The binding site on this nuclear transport factor 2 family protein from Alteromonadales posed a problem of mixed chemistry. Its aromatic rings sit among acidic and basic side chains, so a partner has to cover greasy surface without stranding a charge.

Target sequence: MKILNTILILAFLSFSANAQDDSCSNDCKKDLVENYLDNIVKIFVLGSTIDDIDVFLSQLHDDIKYEHEEYGANFTKVSWRDAFARQLEKGFYQERRRMDGRILKIIYGKNHAAVEYTYGIYSEEGKWEKDHVKFALFGFKESKISLVREYW

Starting minibinder, 90 residues: MEEAVDAILDFLYKLYKEVLGENEKFTYNSAAFMAMYLIRLYKKGVLKEEDVEFLEDEELREEVVKLIKEGKSEKEILDFVVEKLKEMSS

The two are predicted to dock like this:
Amino acid sequence: MKILNTILILAFLSFSANAQDDSCSNDCKKDLVENYLDNIVKIFVLGSTIDDIDVFLSQLHDDIKYEHEEYGANFTKVSWRDAFARQLEKGFYQERRRMDGRILKIIYGKNHAAVEYTYGIYSEEGKWEKDHVKFALFGFKESKISLVREYW
Amino acid sequence: MEEAVDAILDFLYKLYKEVLGENEKFTYNSAAFMAMYLIRLYKKGVLKEEDVEFLEDEELREEVVKLIKEGKSEKEILDFVVEKLKEMSS
């Protein structure tokens, strides 16, 4: 009588929680800034609404800070909404020409990007033309824009 | 301070509304940058409260509209505005 002994080797698998890298890659940062530019220019055109402001703000971190020292602006998400809404109600958003915001130069940091950009305007011939060049520091948190500091 | 900033913004955006379609190179950004320049001069004390009050003058606005339609540079227009405000307030 021969008994075949099968040895079962039990491997103990330790499940360690994988540390997820939450860092926003350079492609992530560029995409966030491009989306920022795409949505903000929609506010400045004739026929914009409160919904355009809310769409723009919805892409930003809840802790967003907007800073423009020369203008004296220091906004949270709520106060930035209020500032846009006041300008909209005054009828200051009147651009009839197509605007398309573009990055002209970008330099990446660990949690920031230094960005040259412009809200370009299409000519009557349909050519996109660079407008005033703006410079801002963008900060990122949780893969969202959390700081916009203007230097123009 | 906020009243002066509002007066500057109102001036530039009224100009922008009036010149729409008259000068392709005058944009929303043109108005915004010119407003920032005047706000900067106000904050630095180059323009005073009494100077900024003259931004409501209709003749000044009409002269500036003419300069924009003539295609004057933003610098030329801003220099004219500052000079006229100082003249009117003196």
């Amino acid at each position: 009588m021969k008994i075949l002994n099968t040895i079962l080797i039990l491997a103990f698998l330790s499940f360690s929680a994988n540390a997820q890298d939450d860092s926003c890659s350079n492609d992530c940062k560029k995409d966030l800034v491009e989306n920022y530019l795409d949505n903000i220019v929609k506010i400045f055109v004739l026929g914009s609404t409160i919904d355009d402001i809310d769409v723009f703000l919805s892409q930003l971190h809840d802790d967003i800070k907007y800073e423009h020292e020369e203008y004296g602006a220091n906004f949270t998400k709520v106060s930035w909404r209020d500032a846009f809404a006041r300008q909209l109600e005054k009828g200051f958003y009147q651009e009839r020409r197509r605007m398309d915001g573009r990055i002209l130069k970008i330099i990446y940091g660990k949690n920031h990007a230094a960005v040259e950009y412009t809200y370009g305007i299409y000519s009557e011939e349909g050519k996109w033309e660079k407008d005033h060049v703006k410079f801002a520091l963008f900060g990122f948190k949780e893969s969202k824009i959390s700081l916009v500091r203007e230097y123009w | 301070m906020e009243e002066a900033v509002d007066a500057i913004l109102d001036f530039l955006y009224k100009l922008y509304k009036e010149v729409l379609g008259e000068n392709e190179k005058f944009t929303y950004n043109s108005a915004a940058f010119m407003a920032m320049y005047l706000i900067r001069l106000y904050k630095k004390g180059v323009l005073k409260e009494e100077d900024v009050e003259f931004l409501e003058d209709e003749e000044l606005r009409e002269e500036v509209v003419k300069l924009i339609k003539e295609g004057k540079s933003e610098k030329e227009i801003l220099d004219f505005v500052v000079e006229k405000l100082k003249e009117m307030s003196s």

Every structure and change in binding described here came from computation rather than measurement. Each variant was built on the baseline, the best design up to that point.

## Variant 1: Y28V, F33S, K43S

If I had to sum up the prediction for Y28V, F33S and K43S, it would be "far worse". In binder helix 2, Y28 had rested against the target's F44 and Y93, F33 against its H132, K134 and W152, and K43 had hydrogen-bonded to its E69 and E70 backbone. Smaller side chains plausibly left gaps, but no reliable complex emerged to check.

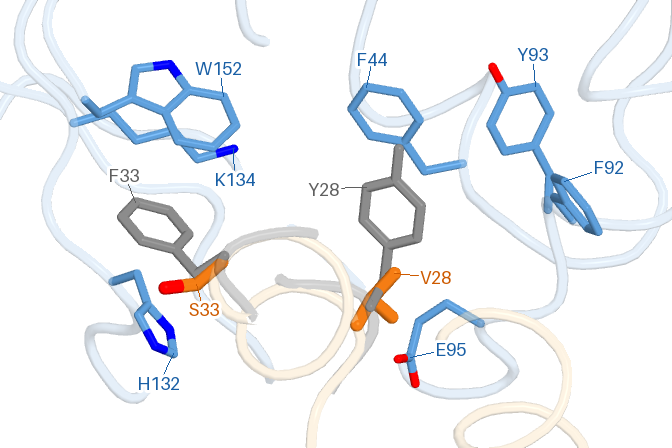
Y28V and F33S overlaid on the earlier pose near target F44, Y93 and W152, with old side chains gray, new ones orange and target residues blue. Throughout, dashed lines are the polar contacts of just the one model drawn; the description keeps to bonds found in a majority of the models.

## Variant 2: L9H, A32S, F54N

For L9H, A32S and F54N, predicted binding was higher, and this became the baseline. H9 in helix 1 kept leucine's contact with the target's Y71, while S32 settled against its W152, which alanine had only grazed. The binder's D10 also picked up target F92. Position 54 made no lasting target contact either way. Closer aromatic coverage may have helped, though no substitution could claim the credit alone.

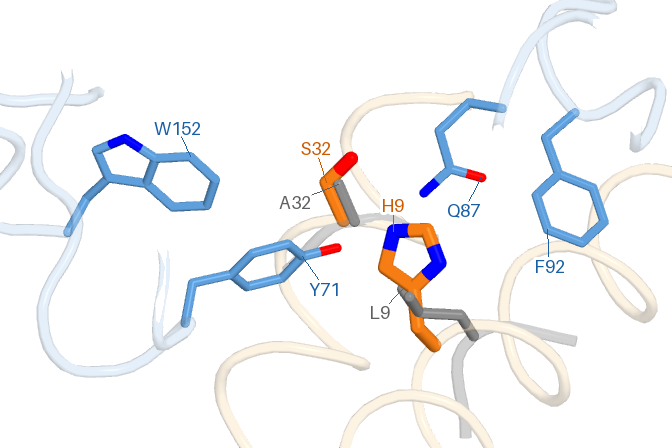
L9H and A32S with target Y71, Q87, F92 and W152.

## Variant 3: Y13Q, L20D, E24M, R40K

With Y13Q, L20D, E24M and R40K, the modelled grip was about the same, so the baseline stayed. Q13 still touched the target's F92, D20 formed a salt bridge with its R96, and K40 preserved the bridge to its E70. M24 removed a negative charge near target E124. However, the binder's D10 lost target K90 and F92, so gains and losses may have cancelled.

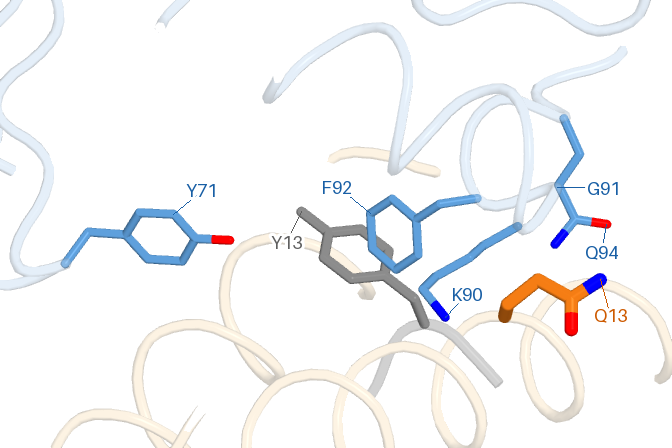
Y13Q with target K90, G91, F92 and Q94.

## Variant 4: F33Y

Judged against the baseline, F33Y's predicted hold was neither firmer nor looser, and it was not kept. Both rings lay against the target's H132, and the added hydroxyl found no new partner.

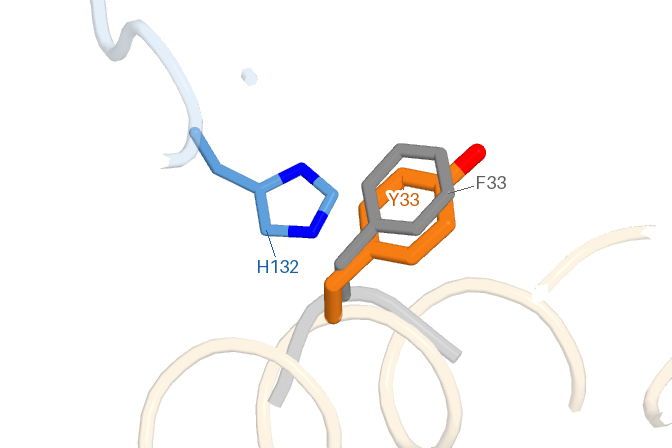
F33Y beside target H132.

## Variant 5: H9L, E24H, N29K, F33D

H9L, E24H, N29K and F33D likely disfavored complex formation, and strongly. The model could not place this binder with any certainty. Its N29 had hydrogen-bonded to the target's D131 and Y119 backbone, where lysine may have been too long, and aspartate removed the ring facing target H132.

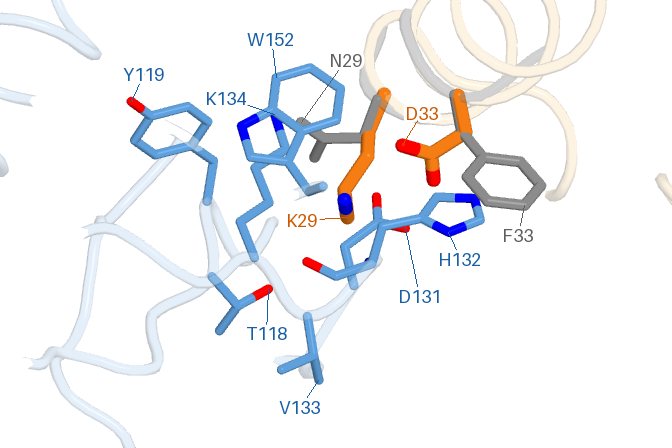
N29K and F33D overlaid on the earlier pose near target Y119, D131 and H132.

## Variant 6: H9S, K17Y, L20E, F33E

The forecast for H9S, K17Y, L20E and F33E came down to "much worse". S9 scarcely reached the target's Y71, and E20 gave up leucine's packing against its Q94 and R96. Y17 did meet target Q94, and E33 made a salt bridge with target K134, but these apparently could not repay the lost packing.

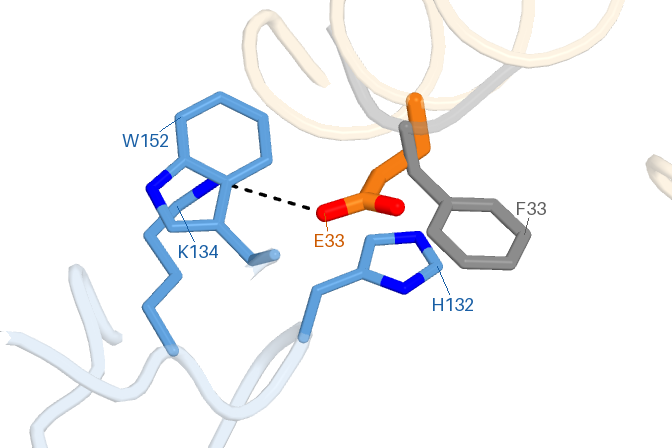
F33E with target H132, K134 and W152.

## Variant 7: Y16N, F26K, E74S

For Y16N, F26K and E74S, computed binding was far lower, with no dependable pose. The binder's Y16 had lain against target Q94 and hydrogen-bonded to target E95, a reach asparagine probably could not match. F26 had only brushed target R97, but lysine risked repulsion there, and E74 had bonded to target H132.

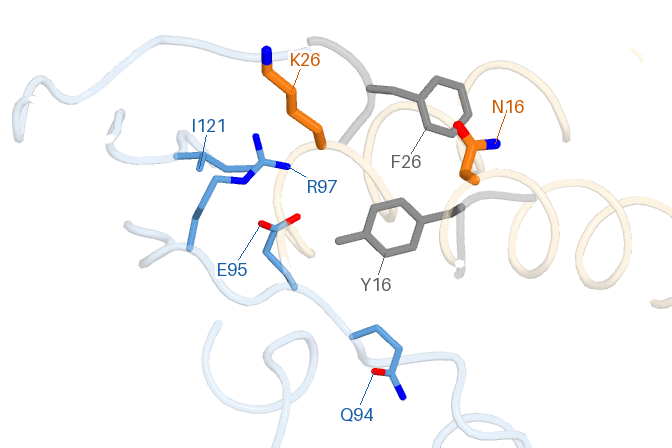
Y16N and F26K overlaid on the earlier pose near target Q94, E95 and R97.

## Variant 8: E74P

With E74P alone, the binder was predicted to grip far worse, and its placement became uncertain. Proline cannot make glutamate's hydrogen bond to the target's H132, and it may also have distorted binder helix 5.

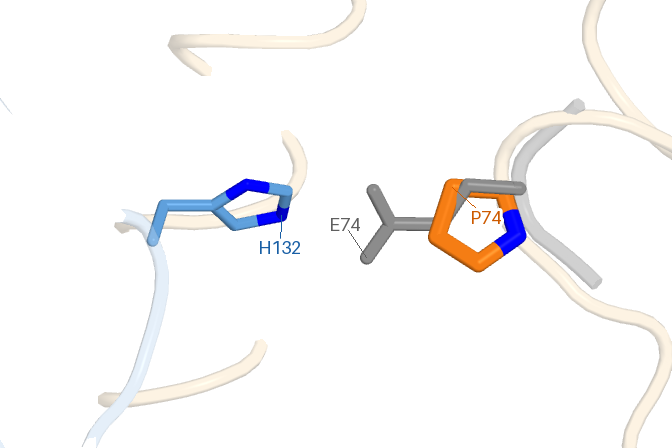
E74P overlaid on the earlier pose beside target H132.

## Variant 9: D10A, Y28K, N29H, M36I

Next to the baseline, the expected hold of D10A, Y28K, N29H and M36I was far looser, again without a trustworthy complex. Alanine removed the charge that had paired with target K90, and lysine replaced the ring against target F44 and Y93. Changes at 29 and 36 altered side chains facing the target's D131 and W152, so the blame could not be assigned.

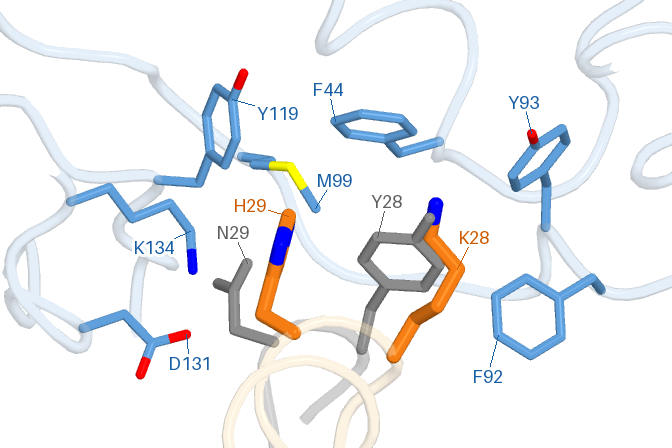
N29H and Y28K with target F44, Y93, Y119 and D131.

## Variant 10: N29S

N29S likely favored complex formation and became the baseline. Serine surrendered asparagine's hydrogen bonds to the target's Y119 backbone and D131, instead touching its H132 and bonding to its K134. The binder's Y16 slipped off target Q94. A smaller polar group seemed to fit better here, even at the price of existing bonds.

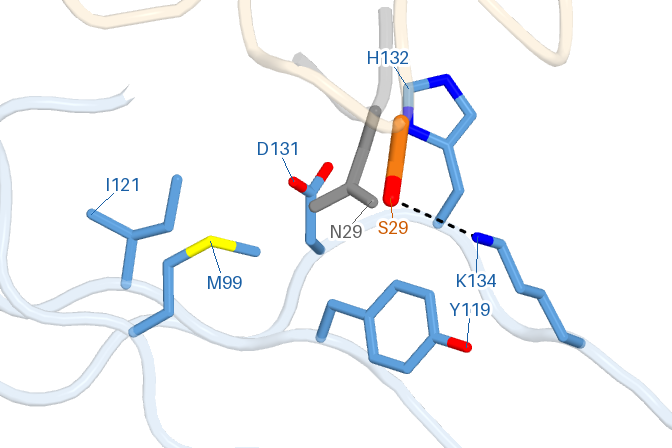
N29S among target Y119, D131, H132 and K134.

## Variant 11: D10N, Y28R, S32D, K43Q

In a word, the prediction for D10N, Y28R, S32D and K43Q was "neutral", and none was kept. R28 still lay against target F44 and Y93, perhaps because arginine's flat tip can imitate a ring. N10 hydrogen-bonded to target K90 in place of a salt bridge, and Q43 held the target's E70 backbone. D32 paired with target K134, but the binder's S29 lost its bond to that lysine, suggesting a simple trade.

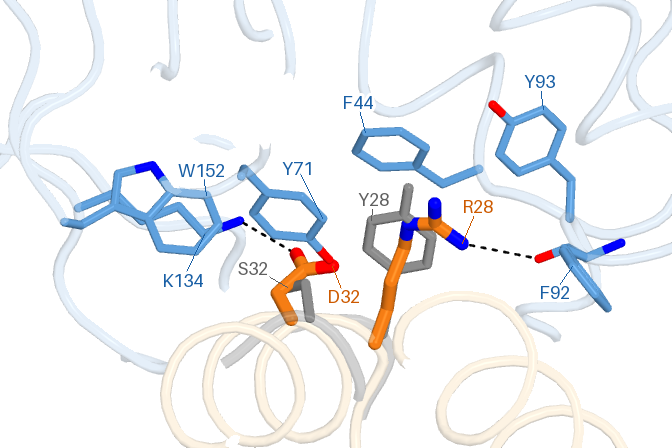
Y28R and S32D with target F44, Y93, K134 and W152.

## Variant 12: K14I, Y28F, S30T, M36V

For K14I, Y28F, S30T and M36V, modelled binding was higher, making this the baseline. I14 offered the target's F92 an uncharged neighbor, F28 stayed against its F44 and Y93, and T30 met its H132 more fully. V36 let go of target H68 but kept E70, Y71 and W152. The binder's V5 and A35 now reached target Y71, hinting that the set allowed a closer fit.

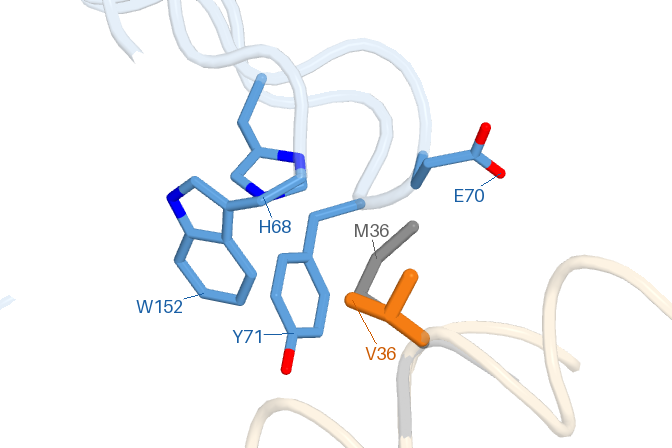
M36V with target H68, E70, Y71 and W152.

## Variant 13: T27N

With T27N, the predicted grip was worse. This binder loop position kept its hydrogen bond to the target's D131 but lost packing against D131 and I121, probably for want of threonine's methyl group. Helix 1 contacts also shifted: H9 exchanged target F92 for Q87, and Y16 lost a bond to target E95.

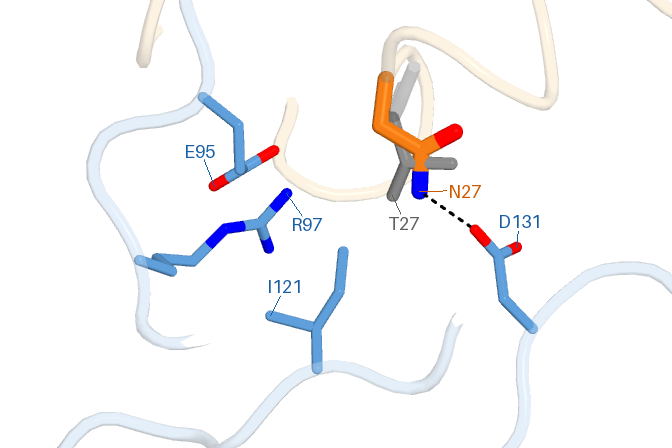
T27N with target I121 and D131.

## Variant 14: Y13H, E24D, F28I, R40L

Against the baseline, Y13H, E24D, F28I and R40L gave a much looser computed hold. H13 and I28 kept their aromatic partners on the target, but L40 could not form arginine's salt bridge with its E70, and D24 sat near its like-charged E124. The binder's V5 and Y16 also lost contacts, so both charge and fit may have suffered.

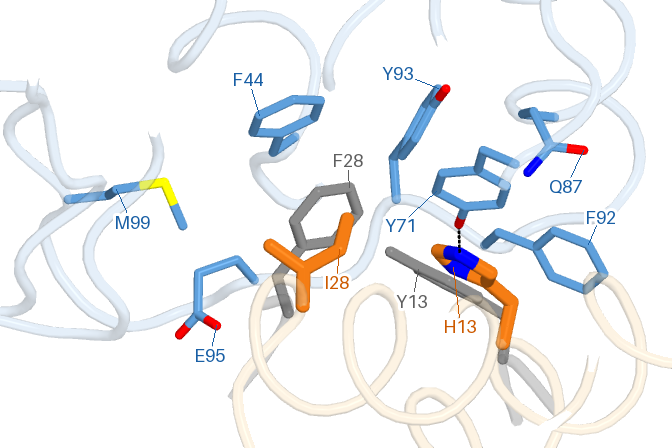
F28I and Y13H with target F44, F92 and Y93.

## Variant 15: E24D, K25R, S29Q, V36Q

E24D, K25R, S29Q and V36Q likely disfavored complex formation heavily, leaving no credible pose. Glutamine may have crowded position 29, and at 36 it put an amide where valine had met the target's Y71 and W152. Binder residue 24 had bonded through its backbone to target R97, while 25 had no regular partner.

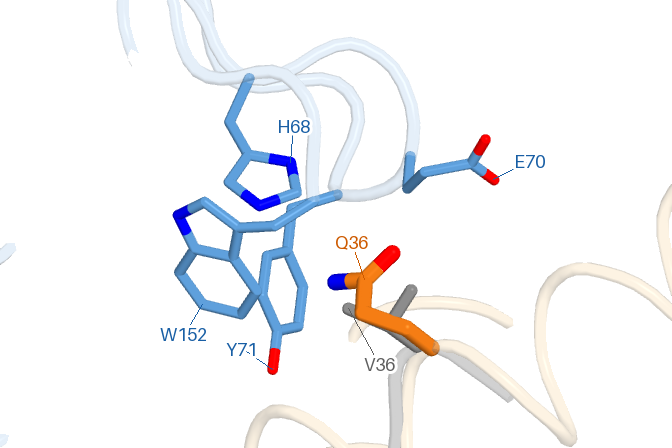
V36Q overlaid on the earlier pose near target E70, Y71 and W152.

## The final design

Variant 12 was the best overall, predicted to bind far better than the start, with a confidently modelled interface. It carried L9H, K14I, Y28F, N29S, S30T, A32S, M36V and F54N.

Final sequence: MEEAVDAIHDFLYILYKEVLGENEKFTFSTASFMAVYLIRLYKKGVLKEEDVENLEDEELREEVVKLIKEGKSEKEILDFVVEKLKEMSS

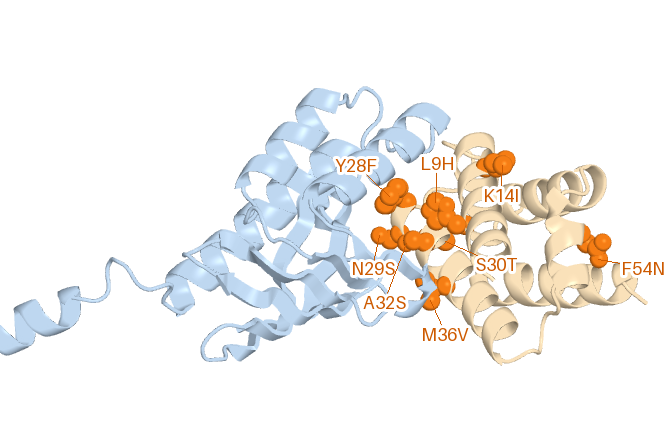
The final complex, with the target pale blue, the binder pale orange and side chains that differ from the start as orange spheres.

The predictions favored covering the target's rings: binder H9, Y13 and I14 around F92, V36 against Y71 and W152, and F33 against H132 and W152. Binder position 28 appeared to suit a flat side chain facing target F44 and Y93, although it was never changed alone.

Among polar contacts, the best evidence favored a small serine at binder position 29, threonine at 27, and glutamate over proline at 74. The better designs also kept Y16 bonded to target E95 and a positive charge at 40 opposite target E70. The predictions argued, more tentatively because these changes came in groups, against enlarging position 29, shrinking 16, or replacing the ring at 33 with a small or acidic side chain.